# Side-chain edits in a minibinder against an Alicyclobacillaceae nucleotidyl transferase domain protein

Target, a polymerase nucleotidyl transferase domain-containing protein from Alicyclobacillaceae: MSTDEQQVIEKVVCQLVETLPIERIILFGSRARGDAGIDSDYDFLVIMDSDIKPSRRGLMARQKGLVPGVPMDFMVRTPEEWDRGFPLKKEITSEGKIVFERGDQSLARKDA

Starting design, a 78-residue minibinder: SEEIEKEIEEIAEIYLEKLKKLIEKGASSKELLKLYEKLVDVADKFLEEHKLEYMEPMDKALRRVMKEVRKEIERQNQ

Here is the predicted structure of the unmutated complex.
């Protein structure tokens, strides 16, 4: 992961964590796999408690976490939804990188 | 089902065409985001009518349309 990519990720994390009750943020997709081109999206899964309908959560997360000029996409799941599972969970678990987890400094080392 | 997924894709295509028309008229980012909010309302109604929980095909469709909204908002900021 390049220094520029790390700076983008850190900015997204800071913006989300400052404004939302985030439990975990996982980078997935091509940026997590290491096969991204320069214009590839950053794909983030945000895990947090929420009373917002699932269909509206992506826009909310984008408004809080966006870095202007950088293509990125946001998916939001609650801890209960993560534990219960969903179709993409297996892919995200196998390729994803935890970029934030509340209260766990061991995960700040950027490995999943 | 395959039919449900096709209907979801058709909803997305309808809103992508509506988005294209708003862009051609010079719509503001606020107007583009309002169109997206209408899509979300339609998506929620579709799930309710079919007695479906929120699911990956719908999530993918919404993210696809948001991606095009994002591209236009970013273009306007240049």
């Amino acid at each position: 992961m390049s220094t520029d990519e790390q700076q983008v990720i850190e900015k997204v994390v800071c913006q989300l964590v400052e404004t939302l009750p985030i439990e975990r943020i996982i980078l997935f997709g091509s940026r997590a796999r290491g096969d991204a081109g320069i214009d590839s999206d950053y794909d983030f899964l945000v895990i947090m408690d929420s009373d917002i309908k699932p269909s509206r959560r992506g826009l909310m997360a984008r408004q809080k976490g966006l870095v202007p000029g950088v293509p990125m996409d946001f998916m939001v799941r609650t801890p209960e939804e993560w534990d219960r599972g969903f179709p993409l969970k297996k892919e995200i678990t196998s390729e994803g990188k935890i970029v934030f987890e509340r209260g766990d400094q061991s995960l700040a080392r950027k490995d999943a | 089902s395959e039919e449900i997924e096709k209907e979801i894709e058709e909803i997305a295509e309808i809103y992508l065409e509506k988005l294209k028309k708003l862009i051609e008229k010079g719509a503001s980012s606020k107007e583009l985001l309002k169109l997206y909010e209408k899509l979300v309302d339609v998506a929620d109604k579709f799930l309710e009518e079919h007695k479906l929980e929120y699911m990956e095909p719908m999530d993918k469709a919404l993210r696809r349309v948001m991606k095009e909204v994002r591209k236009e908002i970013e273009r306007q900021n240049q």

All structures and outcomes were computational predictions, and none was confirmed by experiment.

The modelled site included a target helix bearing Ser55, Arg56, Leu59 and Arg62, strand residues around Asp73, and loops bearing Asp41, Gly69 and Pro87. The binder approached it with helices 2 and 3 and the loop between them. Every edit refers to the binder.

## 1. p.Leu62Met

Binder Leu62, in helix 3, packed against target Ser55. Checked in silico, p.Leu62Met looked like a large downgrade from the starting design, which remained the running best. The mutant could not be placed reliably on the target. Methionine is also hydrophobic, so the loss may have reflected its longer, unbranched shape.

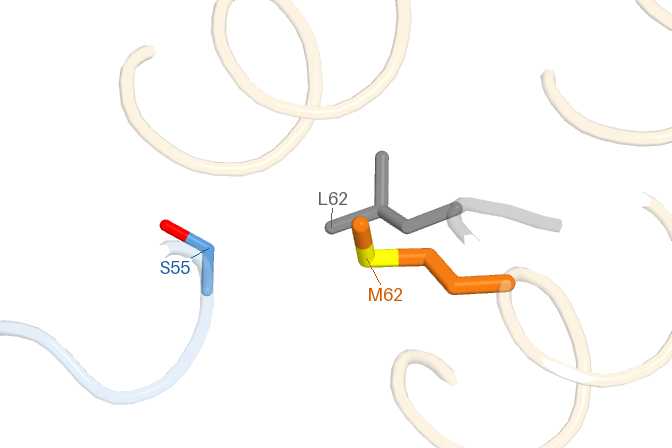
The p.Leu62Met edit is shown beside target Ser55, with the old side chain gray, the new one orange and the target blue. Only one of the repeated predictions is pictured each time, with dashes for its possible hydrogen bonds; only those that persist from model to model count as bonds in the text.

## 2. p.Asp44Tyr, p.Asp59Trp and p.Arg63Leu

Binder Asp44, in helix 2, hydrogen-bonded to target Ser55. In helix 3, Asp59 grazed target Met75 and Arg77, while Arg63 packed and formed a salt bridge with target Asp73. This mutant's affinity was estimated to be far lower than that of the running best. No dependable binding geometry emerged. Replacing charged groups with bulky or nonpolar ones probably removed useful polar contacts, but the edits' shares could not be separated.

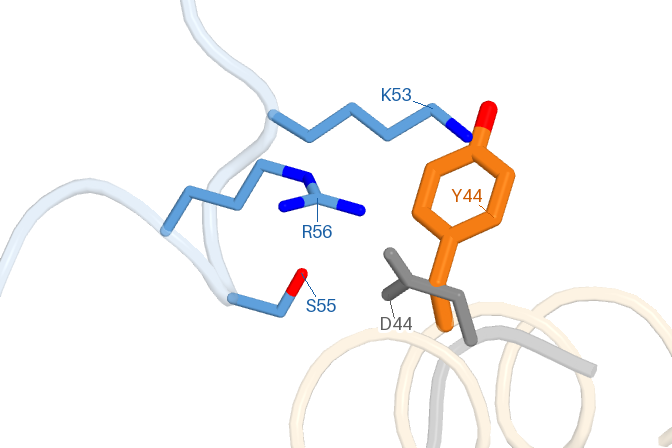
The p.Asp44Tyr edit is overlaid on the earlier pose, near target Lys53, Ser55 and Arg56.

## 3. p.Val40Asn, p.Asp44Ser and p.Lys67Tyr

In binder helix 2, Val40 rested on target Ser55 and Arg56, and Asp44 hydrogen-bonded to that serine. Lys67, in helix 3, paired with target Asp41. It seemed from the model that the mutant bound much less strongly than the running best. Its placement was uncertain. A nonpolar surface, a carboxylate and a positive charge had disappeared together, and any of these could have mattered.

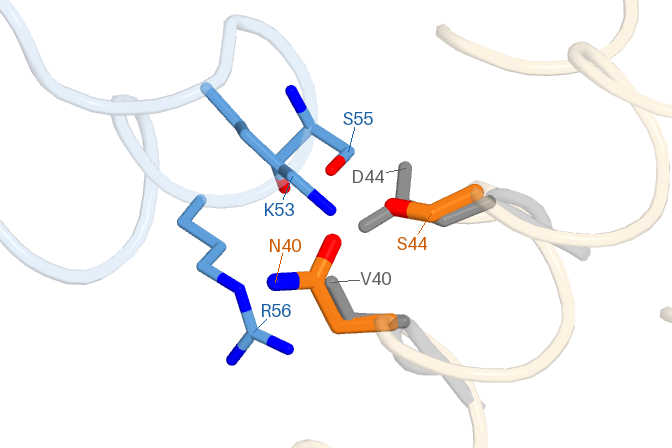
The p.Val40Asn and p.Asp44Ser edits are superimposed on the earlier pose, beside target Lys53, Ser55 and Arg56.

## 4. p.Glu37Val, p.Tyr54Leu and p.Lys67Arg

Binder Glu37, in helix 2, only brushed target Leu59. The loop residue Tyr54 lay against target Pro54 and Ser55, and Lys67 formed its salt bridge with target Asp41. On computational assessment, the combination looked like a downgrade from the running best. New contacts could not be assigned with confidence. Arginine preserved the charge at position 67, so its different shape, the missing aromatic ring or the new valine might have been responsible.

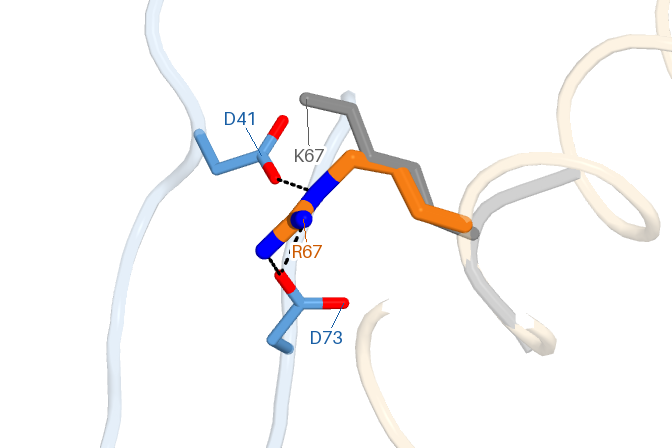
The p.Lys67Arg edit is shown with target Asp41 and Asp73.

## 5. p.Tyr54Asp

Binder Tyr54 covered target Pro54 and Ser55 from the loop between the helices. The affinity of p.Tyr54Asp was estimated to be far below that of the running best. The complex had no reliable arrangement. Aromatic rings pack well on proline, and a short, charged aspartate presumably could not supply that broad surface.

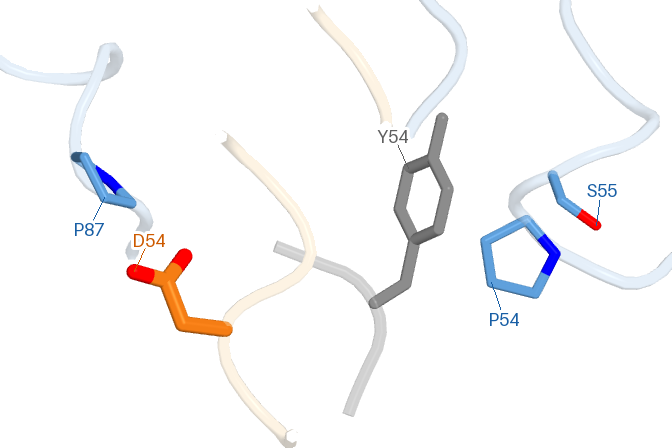
The p.Tyr54Asp edit is laid onto the earlier pose, near target Pro54, Ser55 and Pro87.

## 6. p.Asp41Leu, p.Glu56Gln and p.Glu74Leu

Binder Asp41, in helix 2, formed a salt bridge with target Arg56. In helix 3, Glu56 lay against target Pro87 and Leu88, and Glu74 hydrogen-bonded to the backbone of target Gly69. The prediction suggested that this mutant bound far less strongly than the running best. Its position on the target was unresolved. The leucines could make neither the salt bridge nor the hydrogen bond, a plausible cost, although no edit was isolated.

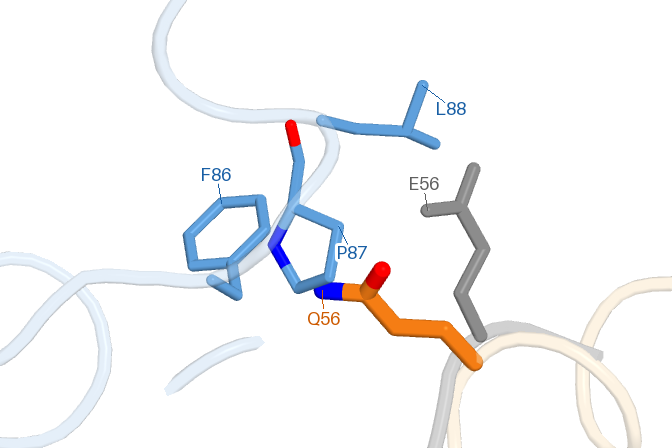
The p.Glu56Gln edit is overlaid on the earlier pose, beside target Phe86, Pro87 and Leu88.

## 7. p.Asp59Pro

Binder Asp59 sat in helix 3, just within reach of target Met75 and Arg77. Checked in silico, p.Asp59Pro looked like a major downgrade from the running best. No trustworthy complex was obtained. Proline lacks a backbone amide hydrogen and may have distorted the helix, besides removing a negative charge near the target arginine.

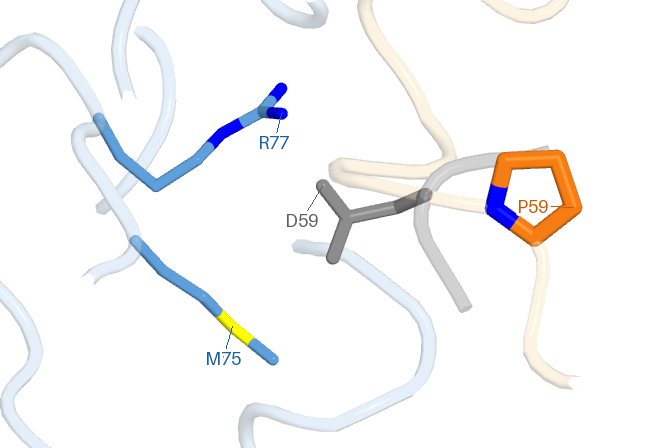
The p.Asp59Pro edit is shown with target Met75 and Arg77.

## 8. p.Asp44Ser

Binder Asp44, the hydrogen-bond partner of target Ser55, was now changed alone. The affinity of p.Asp44Ser was estimated to be much lower than that of the running best. The mutant had no well-defined placement. Serine can form hydrogen bonds, but probably lacked the reach and charge suited to a patch flanked by target Lys53 and Arg56.

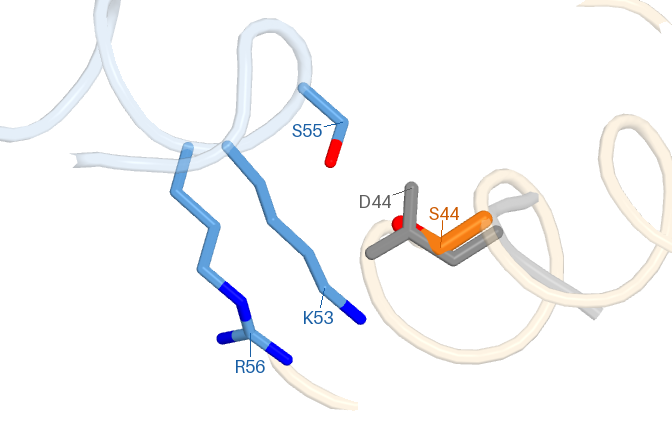
The p.Asp44Ser edit is superimposed on the earlier pose, near target Lys53, Ser55 and Arg56.

## 9. p.Asp44Gly

This edit removed the side chain through which binder Asp44 engaged target Ser55. In the model, p.Asp44Gly seemed to bind far less strongly than the running best. Its contacts were indeterminate. Glycine can loosen a helix, but the similar results with serine and the tyrosine-containing mutant pointed to the lost carboxylate as a common cause.

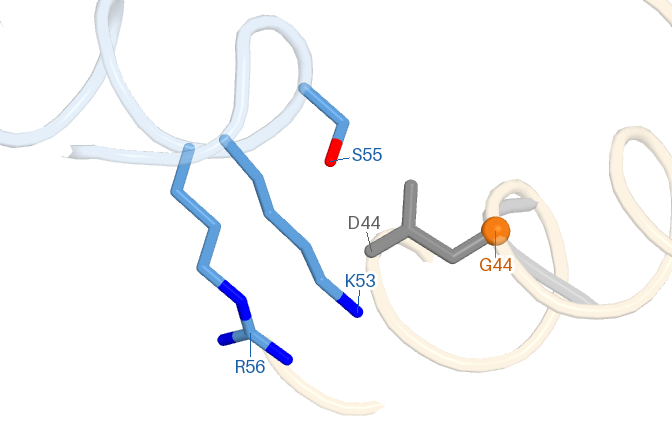
The p.Asp44Gly edit is laid onto the earlier pose, beside target Lys53, Ser55 and Arg56.

## 10. p.Arg70Gln

Binder Arg70, in helix 3, formed a salt bridge with target Asp41 and packed on target Arg62 and Pro71, bringing like charges close together. Evaluated in silico, p.Arg70Gln looked like an upgrade and became the running best. Gln70 still packed on target Arg62 and added a hydrogen bond to the backbone of target Val70. That bond and relief from repulsion apparently outweighed the lost salt bridge.

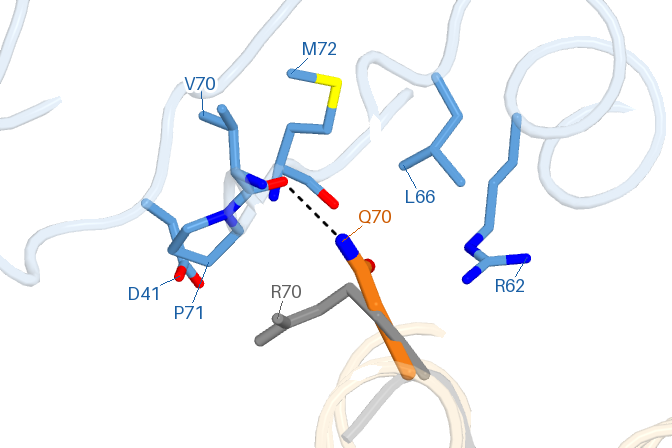
The p.Arg70Gln edit is shown among target Asp41, Arg62, Val70 and Pro71.

## 11. p.Leu62Tyr, p.Arg63Met and p.Glu74Leu

Along binder helix 3, Leu62 touched target Ser55, Arg63 paired with target Asp73, and Glu74 both packed on target Gly69 and hydrogen-bonded to its backbone. The mutant's estimated affinity was far lower than that of the running best. It could not be positioned reliably. Crowding by tyrosine and the loss of polar partners were both possible explanations.

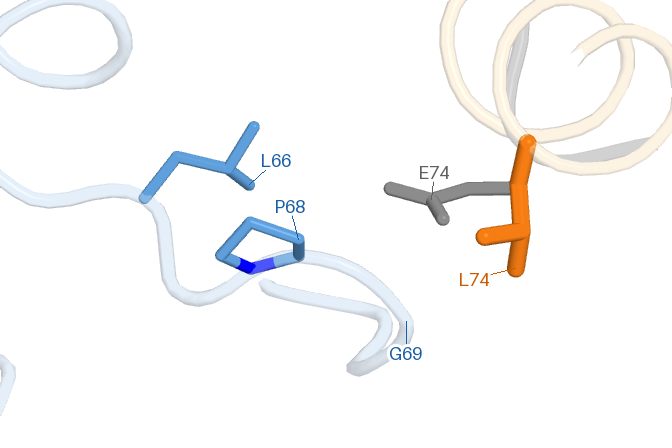
The p.Glu74Leu edit is overlaid on the earlier pose, near target Leu66, Pro68 and Gly69.

## 12. p.Glu74Asn

Binder Glu74 lay against the target loop at Gly69, hydrogen-bonding to its backbone. It seemed from the prediction that p.Glu74Asn bound much more strongly than the running best, and it was carried forward. Asn74 kept the same contacts. Elsewhere, binder Gln70 gained packing on target Leu66, while binder Tyr36 lost contact with target Leu59. These changes did not fully explain so large a gain, though a short, neutral amide may have suited the loop backbone better than a long carboxylate.

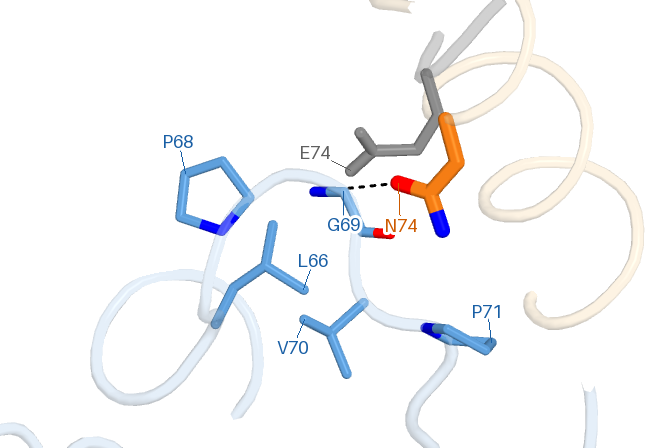
The p.Glu74Asn edit is shown against target Pro68, Gly69 and Val70.

## 13. p.Tyr54His, p.Glu56Ser and p.Arg63Ile

Binder Tyr54 packed on target Pro54 and Ser55. Glu56 now paired with target Arg77 and touched target Pro87, while Arg63 bridged to target Asp73 and lay against target Met75. Checked in silico, this set looked like a large downgrade from the running best. No credible arrangement was found. Lost salt bridges and a smaller, more polar ring at position 54 could each have contributed.

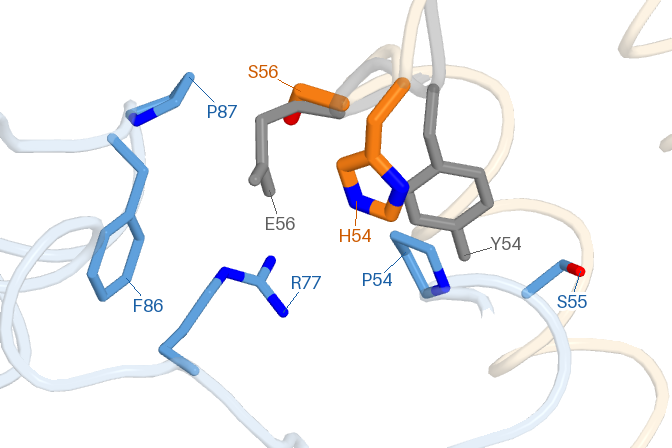
The p.Tyr54His and p.Glu56Ser edits are superimposed on the earlier pose, near target Pro54, Ser55, Arg77 and Pro87.

## 14. p.Arg63Leu

Binder Arg63 packed on target Asp73 and Met75 and formed a salt bridge with the aspartate. The affinity of p.Arg63Leu was estimated to be far below that of the running best. Its binding geometry was uncertain. Leucine probably left the target carboxylate without this charged partner, consistent with the losses in every combination that made position 63 nonpolar.

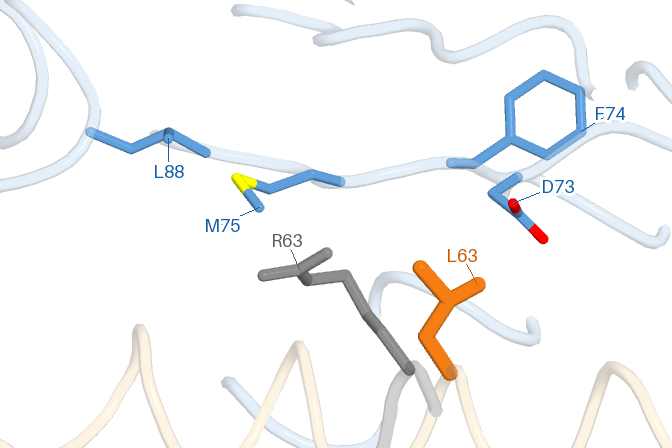
The p.Arg63Leu edit is shown with target Asp73, Met75 and Leu88.

## 15. p.Val40Ile, p.Asp59Glu and p.Asn77Leu

Binder Val40 packed on target Ser55 and Arg56, and Asp59 now formed a salt bridge with target Arg77. Binder Asn77, late in helix 3, had no persistent target contact. In the model, this mutant seemed to bind more strongly than the running best, and all three edits were retained. Ile40 additionally reached target Leu59, Glu59 kept its bridge while packing on target Met75, and Leu77 met target Pro68. Added nonpolar contact likely helped, though no single edit could be credited.

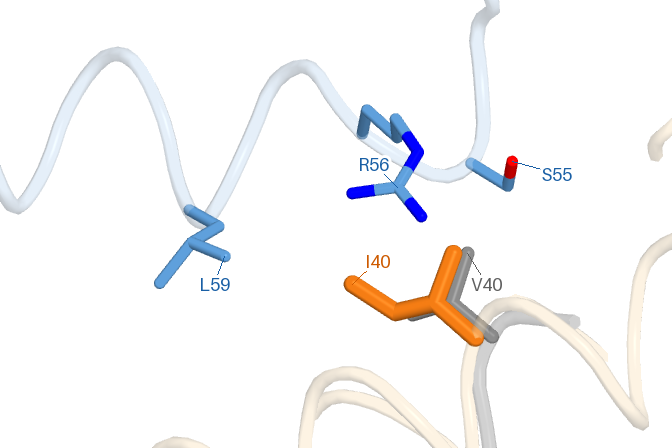
The p.Val40Ile edit is shown beside target Ser55, Arg56 and Leu59.

## 16. p.Asn74Glu

Binder Asn74 packed on target Gly69 and hydrogen-bonded to its backbone; this edit restored the original glutamate. Assessed in silico, p.Asn74Glu looked like a large downgrade from the running best and was not kept. Glu74 only skimmed target Pro68 and Gly69. Binder Asp44 switched its salt bridge from target Lys53 to Arg56, and binder Glu48 paired with that lysine. Binder Met55 replaced Tyr54 against target Pro54, and binder Glu37 left target Leu59. A poor fit at the loop may thus have shifted the whole interface.

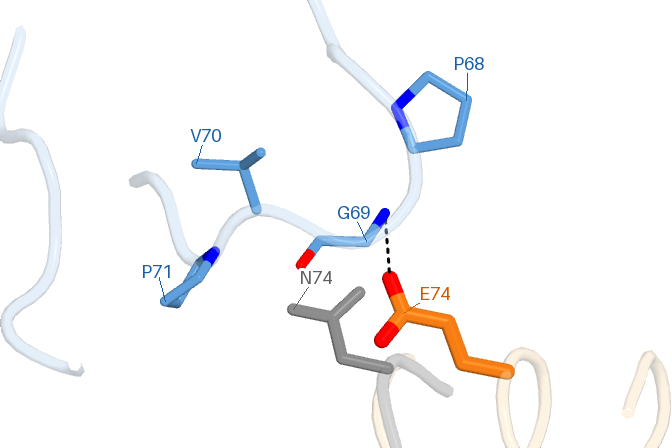
The p.Asn74Glu edit is shown against target Pro68, Gly69 and Val70.

## The overall best design

Mutant 15 was the best overall: SEEIEKEIEEIAEIYLEKLKKLIEKGASSKELLKLYEKLIDVADKFLEEHKLEYMEPMEKALRRVMKEVQKEINRQLQ

It carried p.Val40Ile, p.Asp59Glu, p.Arg70Gln, p.Glu74Asn and p.Asn77Leu. Its interface was confidently modelled, and its predicted binding was far stronger than that of the starting design.

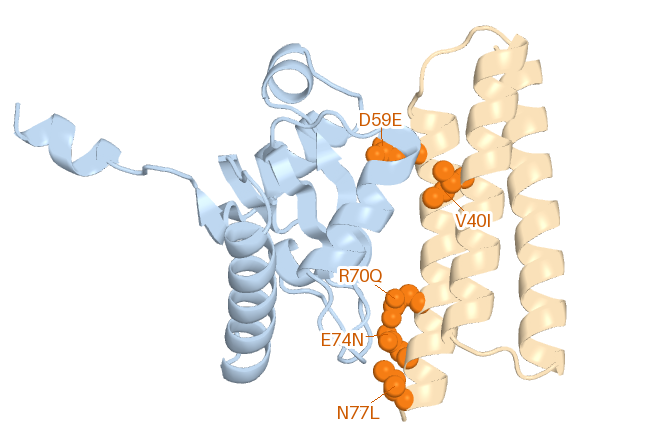
The final complex is shown with the target pale blue, the binder pale orange and side chains differing from the start as orange spheres.

## What the predictions favored at this site

The predictions favored neutral amides toward the end of binder helix 3: Asn74 against the backbone of target Gly69, and Gln70, which in the final model hydrogen-bonded to target Arg62 and packed on target Leu66.

Elsewhere they favored complementary charges. Single edits supported binder Asp44 at target Ser55 and Lys53, and binder Arg63 at target Asp73. Binder Asp41 paired with target Arg56, Glu56 and Glu59 with target Arg77, and Lys67 with target Asp41 and Asp73, although these salt bridges were not isolated by the edits.

Favored packing included binder Tyr54 on target Pro54 and, as part of one combined change, binder Ile40 on target Leu59 and Leu77 on target Pro68. Leucine was preferred at binder position 62, despite having no steady target contact in the final model.

The predictions argued against arginine at binder position 70, glutamate at 74, aspartate at 54, proline at 59 and methionine at 62, and against removing the charge at 44 or 63.